Scientist: The target is a TfoX N-terminal domain-containing protein from Chloroflexota, possibly just one domain of it: MAEPYLKMLTEMIASFKLPIQDDVLLECKHFFSGAALYANGKICASLTPAGFGLKLPEEVRDRLFEEGEGKELRYFDAAPVKREYVVLSQSVVDDPERLNSLLKLSIGYVVEGSRAA

The starting binder is a nanobody, numbered sequentially along its chain: QVKLEESGGGSVQTGGSLRLTCAASGRTISRYSMGWFRQAPGKEREFVSGISSDGSSTGYADSVKGRFTISRDNAKNTVDLQMNSLKPEDTAIYYCAANPLGFFFSISFAYDYWGQGTQVTVSS

Predicted structure:
């Protein structure tokens, strides 16, 4: 059971203070060896032994990589890179304002992507 | 929490100039990247210009390159947009925006703090 990750992610999301669209349903669920955040049923973040990874727009991912504030997500050593994600550095995770900004951005990105038909 | 207030808007004729100022309060903007966006009636809000927190990087929408210049003054806690050679299609409400990530983006979703906007009207 990945209880530590689900509890940790749930508490992180409960402290999330930035407003999001009223029609967005956020759910934290078990996800393999950890937990994931779903926005309207679509995964936007995961907290696993591989770190805290967020789906983010390419422009944002490129900047985080360039500044050394994120790295590529692989769920295990032989796994393919999950290209839409960035694993946030601990310095970013420990900065509530930056973390909340990136969470809001990730949720919006995933929700907006599901509307683009 | 940072509070943003735009000023310097108004009406000018084609070819004229305006300087917009975004004054920040509540927090220093030295760690924030800043952006200017605009919205004309019936259109989506669009990116105009951005500047990184340390001022080392700036960007412009293609429609304003060479005419608009963004600058910041962290000591005064302000960001300015110098708008030259104004055209009727520049008519819009102009918004100042900030994000705590240190670098600017062309996507409005990346910005957490917004001013109320200032009207710019360019007559032919």
């Amino acid at each position: 059971m990945a209880e530590p990750y689900l509890k940790m992610l749930t508490e992180m999301i409960a402290s999330f203070k930035l407003p999001i669209q009223d029609d967005v349903l956020l759910e934290c669920k078990h996800f393999f060896s950890g937990a994931a955040l779903y926005a309207n049923g679509k995964i936007c973040a995961s907290l696993t032994p591989a770190g805290f990874g967020l789906k983010l727009p390419e422009e944002v991912r490129d900047r985080l990589f360039e500044e050394g504030e994120g790295k590529e997500l692989r769920y295990f050593d032989a796994a393919p890179v999950k290209r839409e994600y960035v694993v946030l550095s601990q310095s970013v995770v420990d900065d509530p304002e930056r973390l909340n900004s990136l969470l809001k951005l990730s949720i919006g990105y995933v929700v907006e992507g599901s509307r683009a038909a | 929490q940072v509070k943003l207030e735009e000023s310097g808007g108004g009406s000018v004729q084609t070819g004229g100039s305006l300087r917009l100022t975004c004054a920040a309060s509540g927090r220093t903007i030295s760690r924030y990247s800043m952006g200017w966006f605009r919205q004309a009636p019936g259109k989506e809000r669009e990116f105009v210009s951005g500047i990184s927190s340390d001022g080392s990087s700036t960007g412009y929408a293609d429609s304003v390159k060479g005419r608009f210049t963004i600058s910041r003054d962290n000591a005064k806690n302000t960001v300015d947009l110098q708008m030259n050679s104004l055209k009727p299609e520049d008519t819009a409400i102009y918004y100042c925006a900030a994000n705590p990530l240190g670098f600017f983006f062309s996507i409005s979703f990346a910005y957490d703090y917004w001013g109320q906007g200032t009207q710019v009207t360019v007559s032919s």

Where do they meet?

Colleague: On the target's helices around E59 to E67 and E97 to Y109, and on nearby loops. The binder's CDR3 covers most of this site, while CDR1 reaches target D95 and E97. The structures and binding outcomes are all in silico predictions, not measurements. Each mutant is compared with the incumbent, the best design so far.

Scientist: What does P100L do in CDR3?

Colleague: It is predicted to bind worse. Proline rests against target E97, R98 and S101, whereas leucine only grazes them. Binder L101 trades target R98 for S101, and binder Y32 loses its hydrogen bond and packing with E97. Proline's compact, rigid ring may help seat the loop.

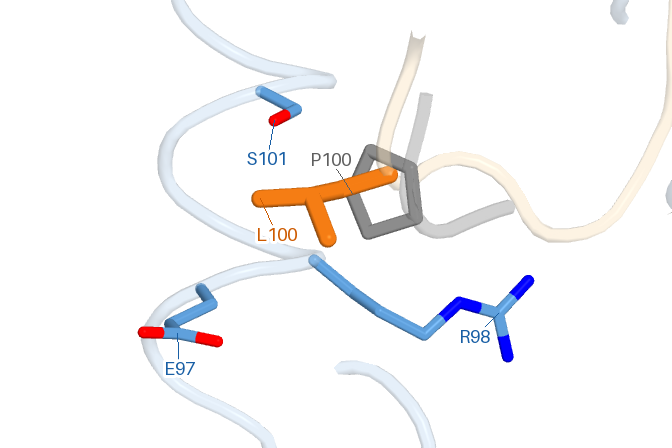
P100L beside target E97, R98 and S101, with the old side chain gray, the new one orange and target residues blue. Dashes in these pictures mark polar contacts in a single prediction; some don't hold up in repeat predictions, and the text doesn't count them.

Scientist: And Y113D, at the end of CDR3?

Colleague: Predicted affinity falls. Tyrosine hydrogen-bonds to target E97, but aspartate finds no lasting partner, probably lacking the reach. Binder Y32 also stops packing on E97, although binder A110 settles against target L105.

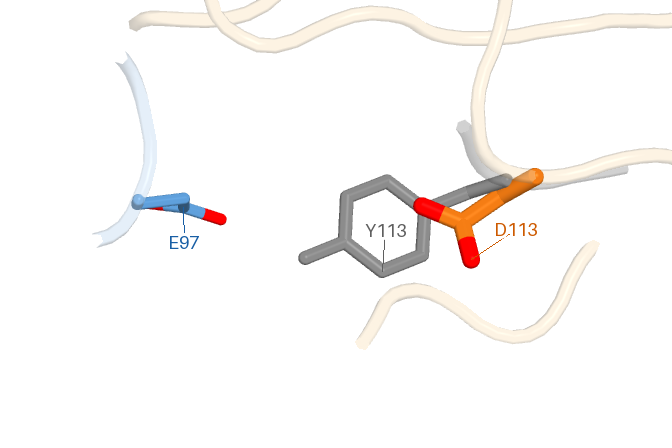
Y113D with target E97.

Scientist: What about the uncharged Y113N?

Colleague: It is expected to be a far weaker binder, and it cannot be placed reliably on the target. So aspartate's charge is unlikely to be the whole problem, since both short side chains give up tyrosine's ring and reach toward E97. Why asparagine fares so poorly is unclear.

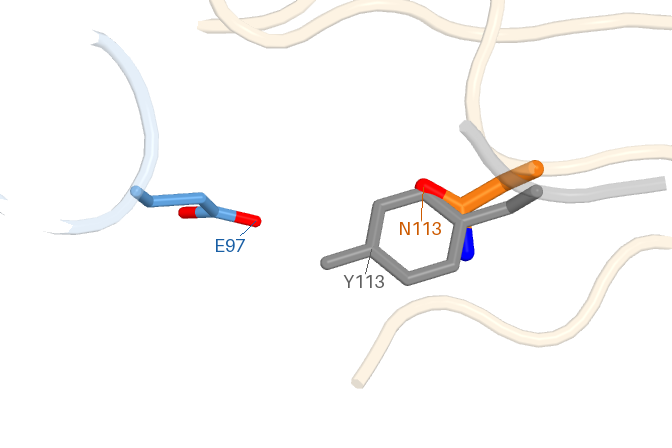
Y113N with target E97.

Scientist: Next door, how does D112N fare?

Colleague: The predicted effect is negative. Asparagine keeps aspartate's hydrogen bond to target S101 but loses the salt bridge to target K104. Their shapes are so alike that the charge seems useful here.

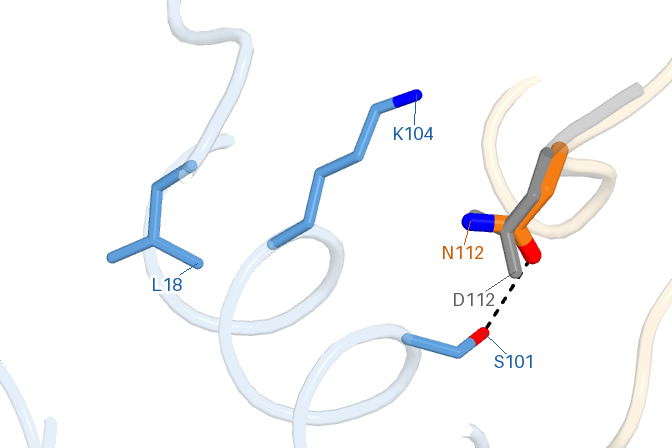
D112N near target S101 and K104.

Scientist: What happens with A110I in CDR3?

Colleague: Predicted affinity falls sharply. Alanine just brushes target L105, and with isoleucine no dependable binding arrangement emerges. The branched side chain may need more room than there is, but no contacts are available to confirm that.

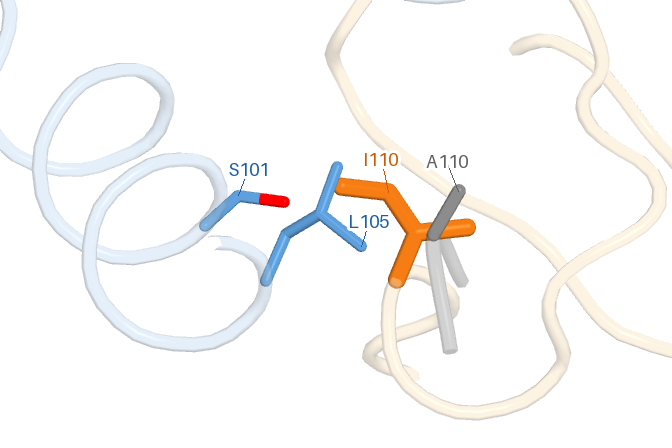
A110I near target S101 and L105.

Scientist: And I107V, in the same loop?

Colleague: That mutant is predicted to bind far worse, and its position on the target is uncertain. Isoleucine lies against target P57. Valine is only one carbon shorter, so this hydrophobic contact may depend on a close fit.

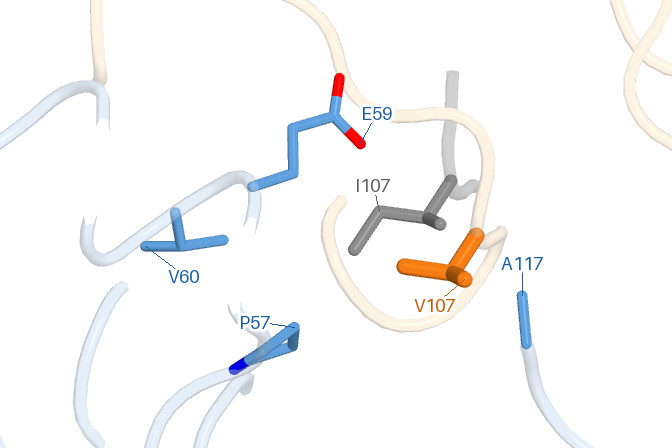
I107V near target P57, E59 and V60.

Scientist: How about P100H?

Colleague: The predicted effect is strongly negative, with no trustworthy model of the complex. As with leucine, a larger, more flexible residue probably cannot reproduce proline's fit against target E97, R98 and S101.

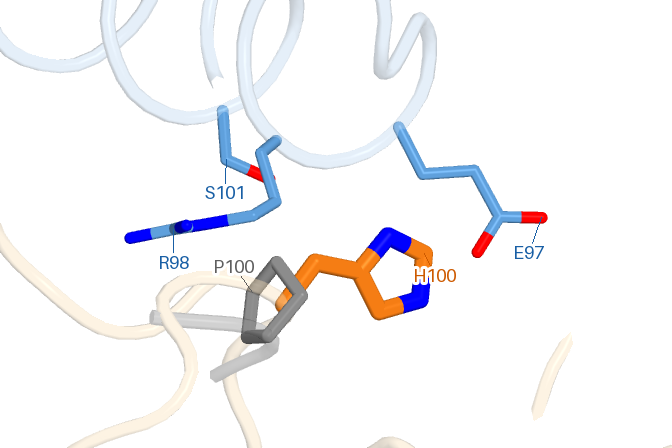
P100H beside target E97, R98 and S101.

Scientist: What does F104L do, in the middle of CDR3?

Colleague: It is predicted to bind better and becomes the incumbent. Phenylalanine hardly meets target E59 and R63, while the leucine mutant makes a backbone hydrogen bond to R63. Leucine's side chain cannot hydrogen-bond, so its part is presumably to let the main chain settle into place.

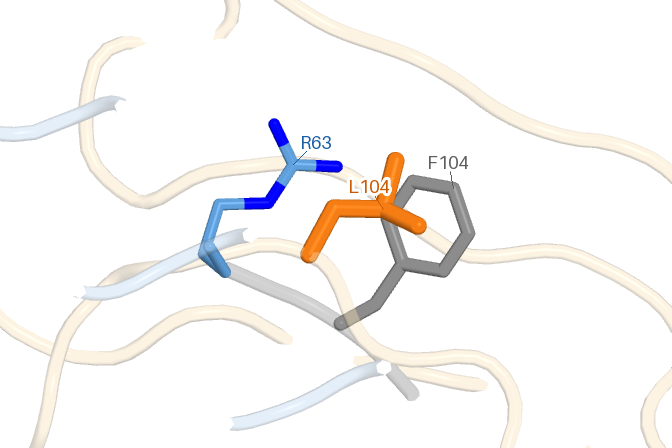
F104L with target R63.

Scientist: With L104 in place, what about F103G?

Colleague: It is predicted to diminish binding greatly. The phenyl ring lies against target R63, E67 and E69, whose side chains offer carbon stretches for packing despite their charged tips. Glycine keeps only a faint touch on R63, and it may loosen the loop too.

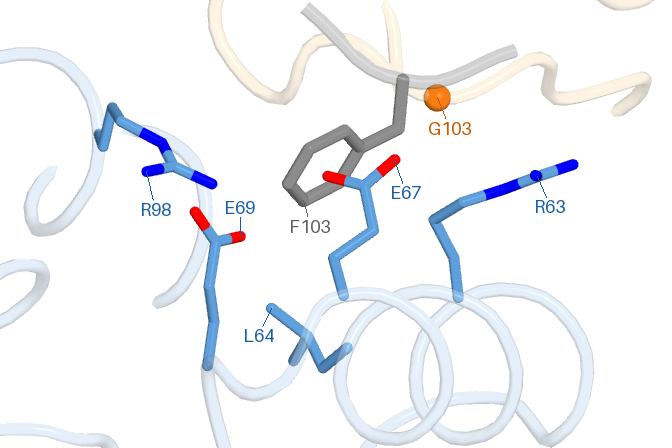
F103G among target R63, L64, E67 and E69.

Scientist: And F109L, further along CDR3?

Colleague: Predicted affinity rises, so the incumbent now carries F104L and F109L. Phenylalanine packs against target L105, while leucine extends that to target G108 and Y109, apparently fitting the helix surface better. The gain comes even though binder D112 loses its salt bridge to target K104.

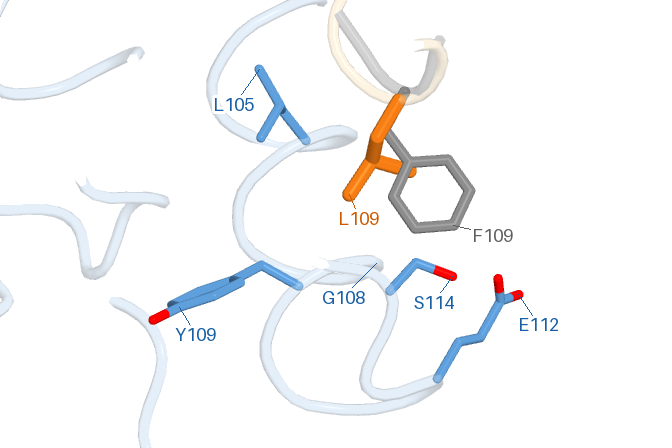
F109L beside target L105, G108 and Y109.

Scientist: What does S106K do near target E59?

Colleague: It is expected to be a much weaker binder. Serine hydrogen-bonds to E59 through both backbone and side chain. Lysine keeps only the backbone bond and forms no salt bridge, perhaps being too long for so close a partner. Binder F105 gains packing on E59, but binder F103 leaves target L64.

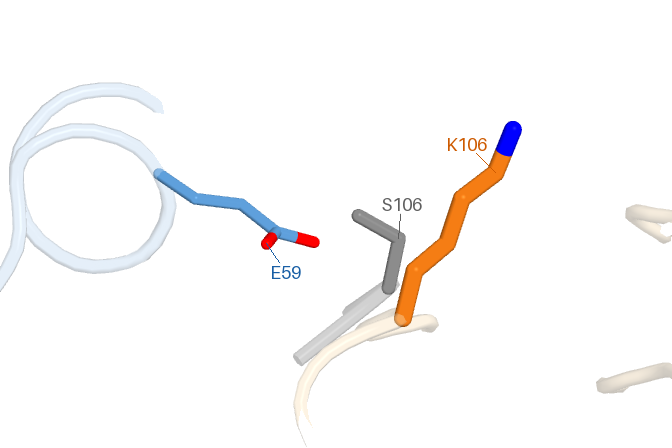
S106K with target E59.

Scientist: How does F103G fare now that both leucines are present?

Colleague: It is predicted to bind worse, though the drop is smaller this time. Packing on target R63, L64, E67 and E69 shrinks to a graze of R63. New contacts may cushion the loss: binder P100 packs on target R98, binder F105 on target E59, and binder Y111 makes a backbone hydrogen bond to target K104.

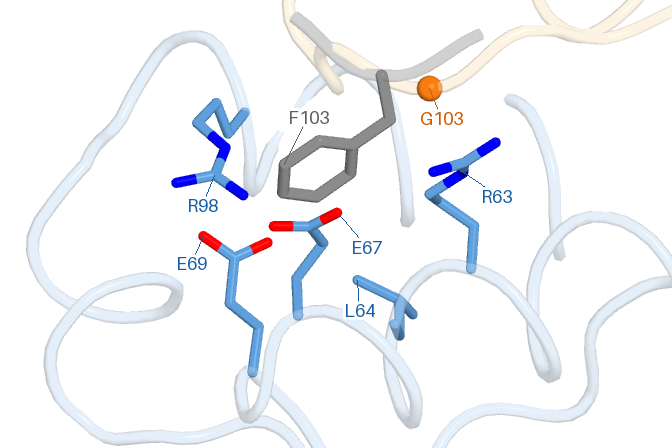
F103G among target R63, L64, E67, E69 and R98.

Scientist: What about its neighbour, with G102R?

Colleague: Predicted affinity falls steeply. Glycine has no stable contact, and arginine brings a positive charge near the target's positive R98. Binder F105 picks up target E59, but binder F103 loses target E69 and binder L109 loses target Y109. Repulsion, added bulk or both may be displacing the loop.

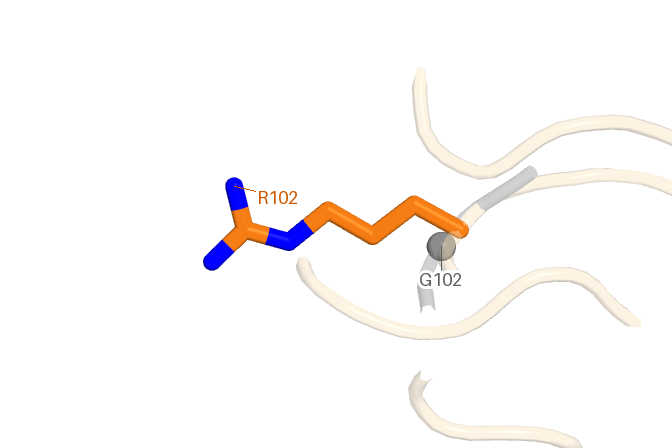
G102R, with no target residue close enough to be drawn.

Scientist: Over in CDR1, what does R31D do?

Colleague: The predicted effect is large and negative. Arginine forms a salt bridge with target D95, whereas aspartate, short and charged like D95 itself, finds no partner. Binder F103 also loses target L64. Binder D112 regains its bridge to target K104 and binder F105 packs on target E59, but these apparently cannot compensate.

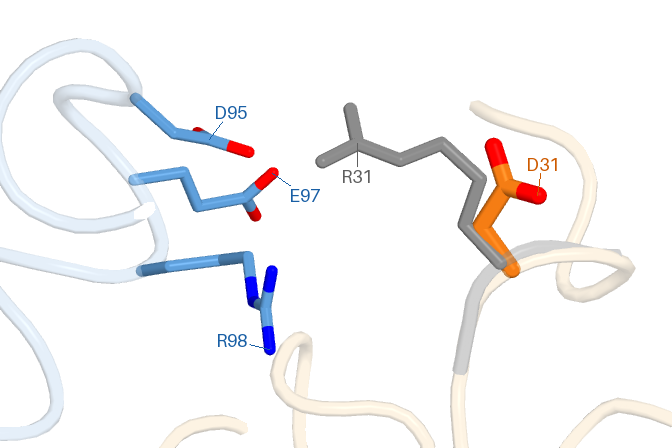
R31D near target D95, E97 and R98.

Scientist: Back in CDR3, how about F103D?

Colleague: It is expected to be a weaker binder. Aspartate still packs on target R63, but gives up L64 and puts negative charge near E67 and E69. Binder F105 gains target E59. Since glycine also does poorly here, losing the ring is the likely common cause, with repulsion a possible extra cost.

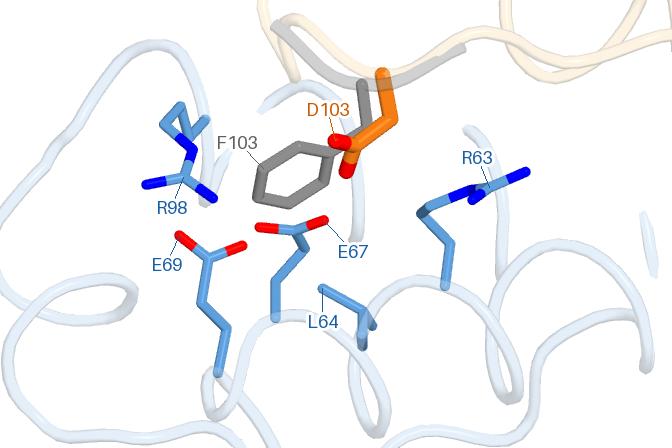
F103D among target R63, L64, E67 and E69.

Scientist: And L109Y?

Colleague: It is predicted to diminish binding. The tyrosine keeps target L105 but swaps target G108 and Y109 for P57, while binder I107 shifts from P57 to target E59. Leucine outranks both aromatic residues here, which suggests that a smaller aliphatic side chain suits this surface.

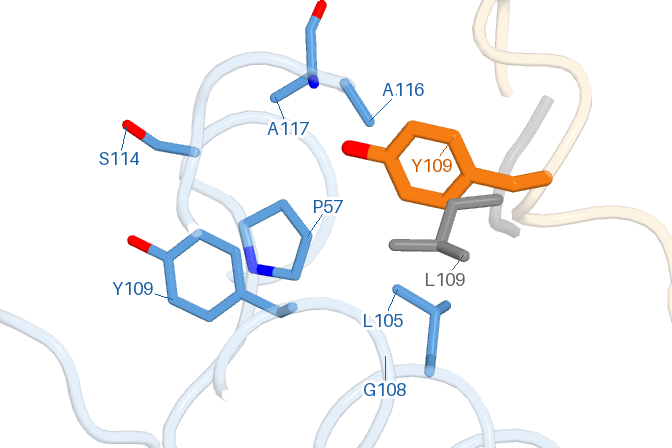
L109Y near target P57, L105, G108 and Y109.

Scientist: What happens with P100D?

Colleague: This mutant is predicted to bind much worse. Proline's packing on target E97 and S101 gives way to a negative charge beside E97. Binder Y32 loses its hold on E97, as with P100L, and binder F103 loses target L64, despite new packing of binder L101 on S101 and binder F105 on target E59. Each substitution here suggests that proline's shape matters, and aspartate probably adds repulsion.

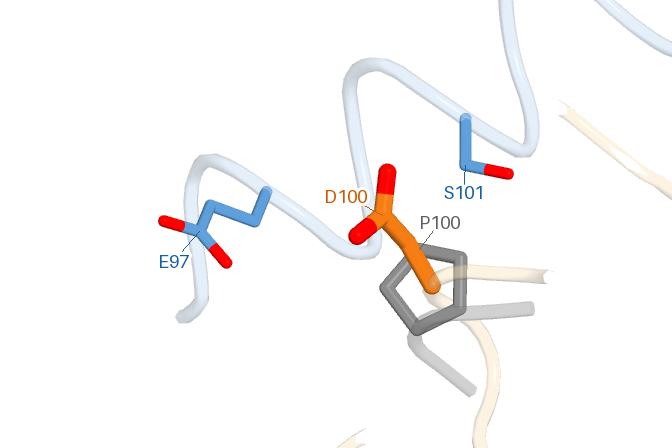
P100D beside target E97 and S101.

Scientist: And I107Y?

Colleague: Predicted affinity falls a long way. Tyrosine packs on target L105 instead of P57. Binder S106 loses its backbone bond to target E59, binder F105 moves from target R63 to E59, and binder F103 loses target E69. With both smaller valine and larger tyrosine faring poorly, isoleucine seems well sized for this spot.

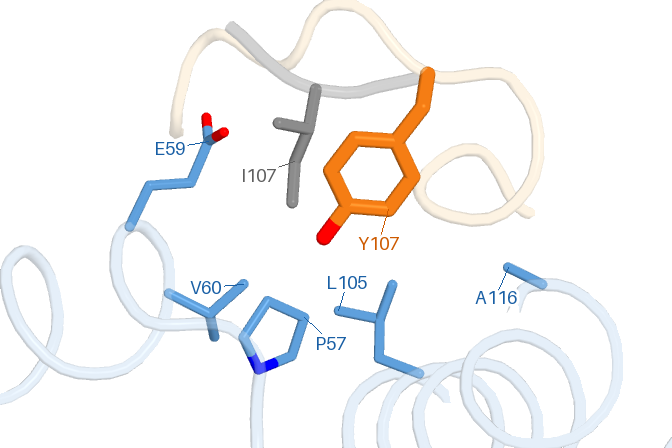
I107Y near target P57, E59, V60 and L105.

Scientist: Which design comes out best overall?

Colleague: The one carrying F104L and F109L. It is predicted to bind far better than the start, though confidence in its modelled interface is only moderate. Its sequence is: QVKLEESGGGSVQTGGSLRLTCAASGRTISRYSMGWFRQAPGKEREFVSGISSDGSSTGYADSVKGRFTISRDNAKNTVDLQMNSLKPEDTAIYYCAANPLGFLFSISLAYDYWGQGTQVTVSS

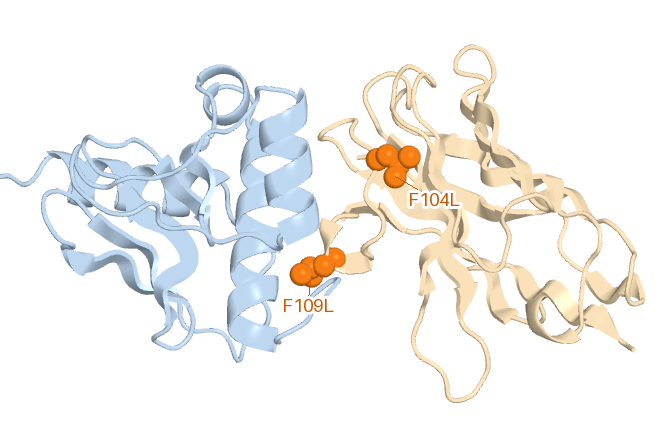
The whole final complex, with the target pale blue, the binder pale orange and the changed side chains L104 and L109 as orange spheres.

Scientist: So what does this target want from a binder?

Colleague: The predictions favor a closely fitted, largely hydrophobic CDR3. That means the binder's compact P100 against target E97 and S101, its aromatic F103 across target R63, L64, E67 and E69, and its I107 on target P57. Leucine is preferred at binder 104, whose backbone bonds to target R63, and at binder 109, against target L105, G108 and Y109. Binder L101 and F105 add packing, though no edit tests them.

Among polar contacts, they favor the binder's positive R31 for target D95, small S106 for target E59, acidic D112 near target S101 and K104, and long Y113 for target E97. Binder R27 and Y32 also hold E97, but are untested. The predictions argue against bulk at binder 102 and 110, resizing 107, aromatic rings at 109, negative charge facing the target's D95, E97, E67 or E69, and positive charge beside its R98.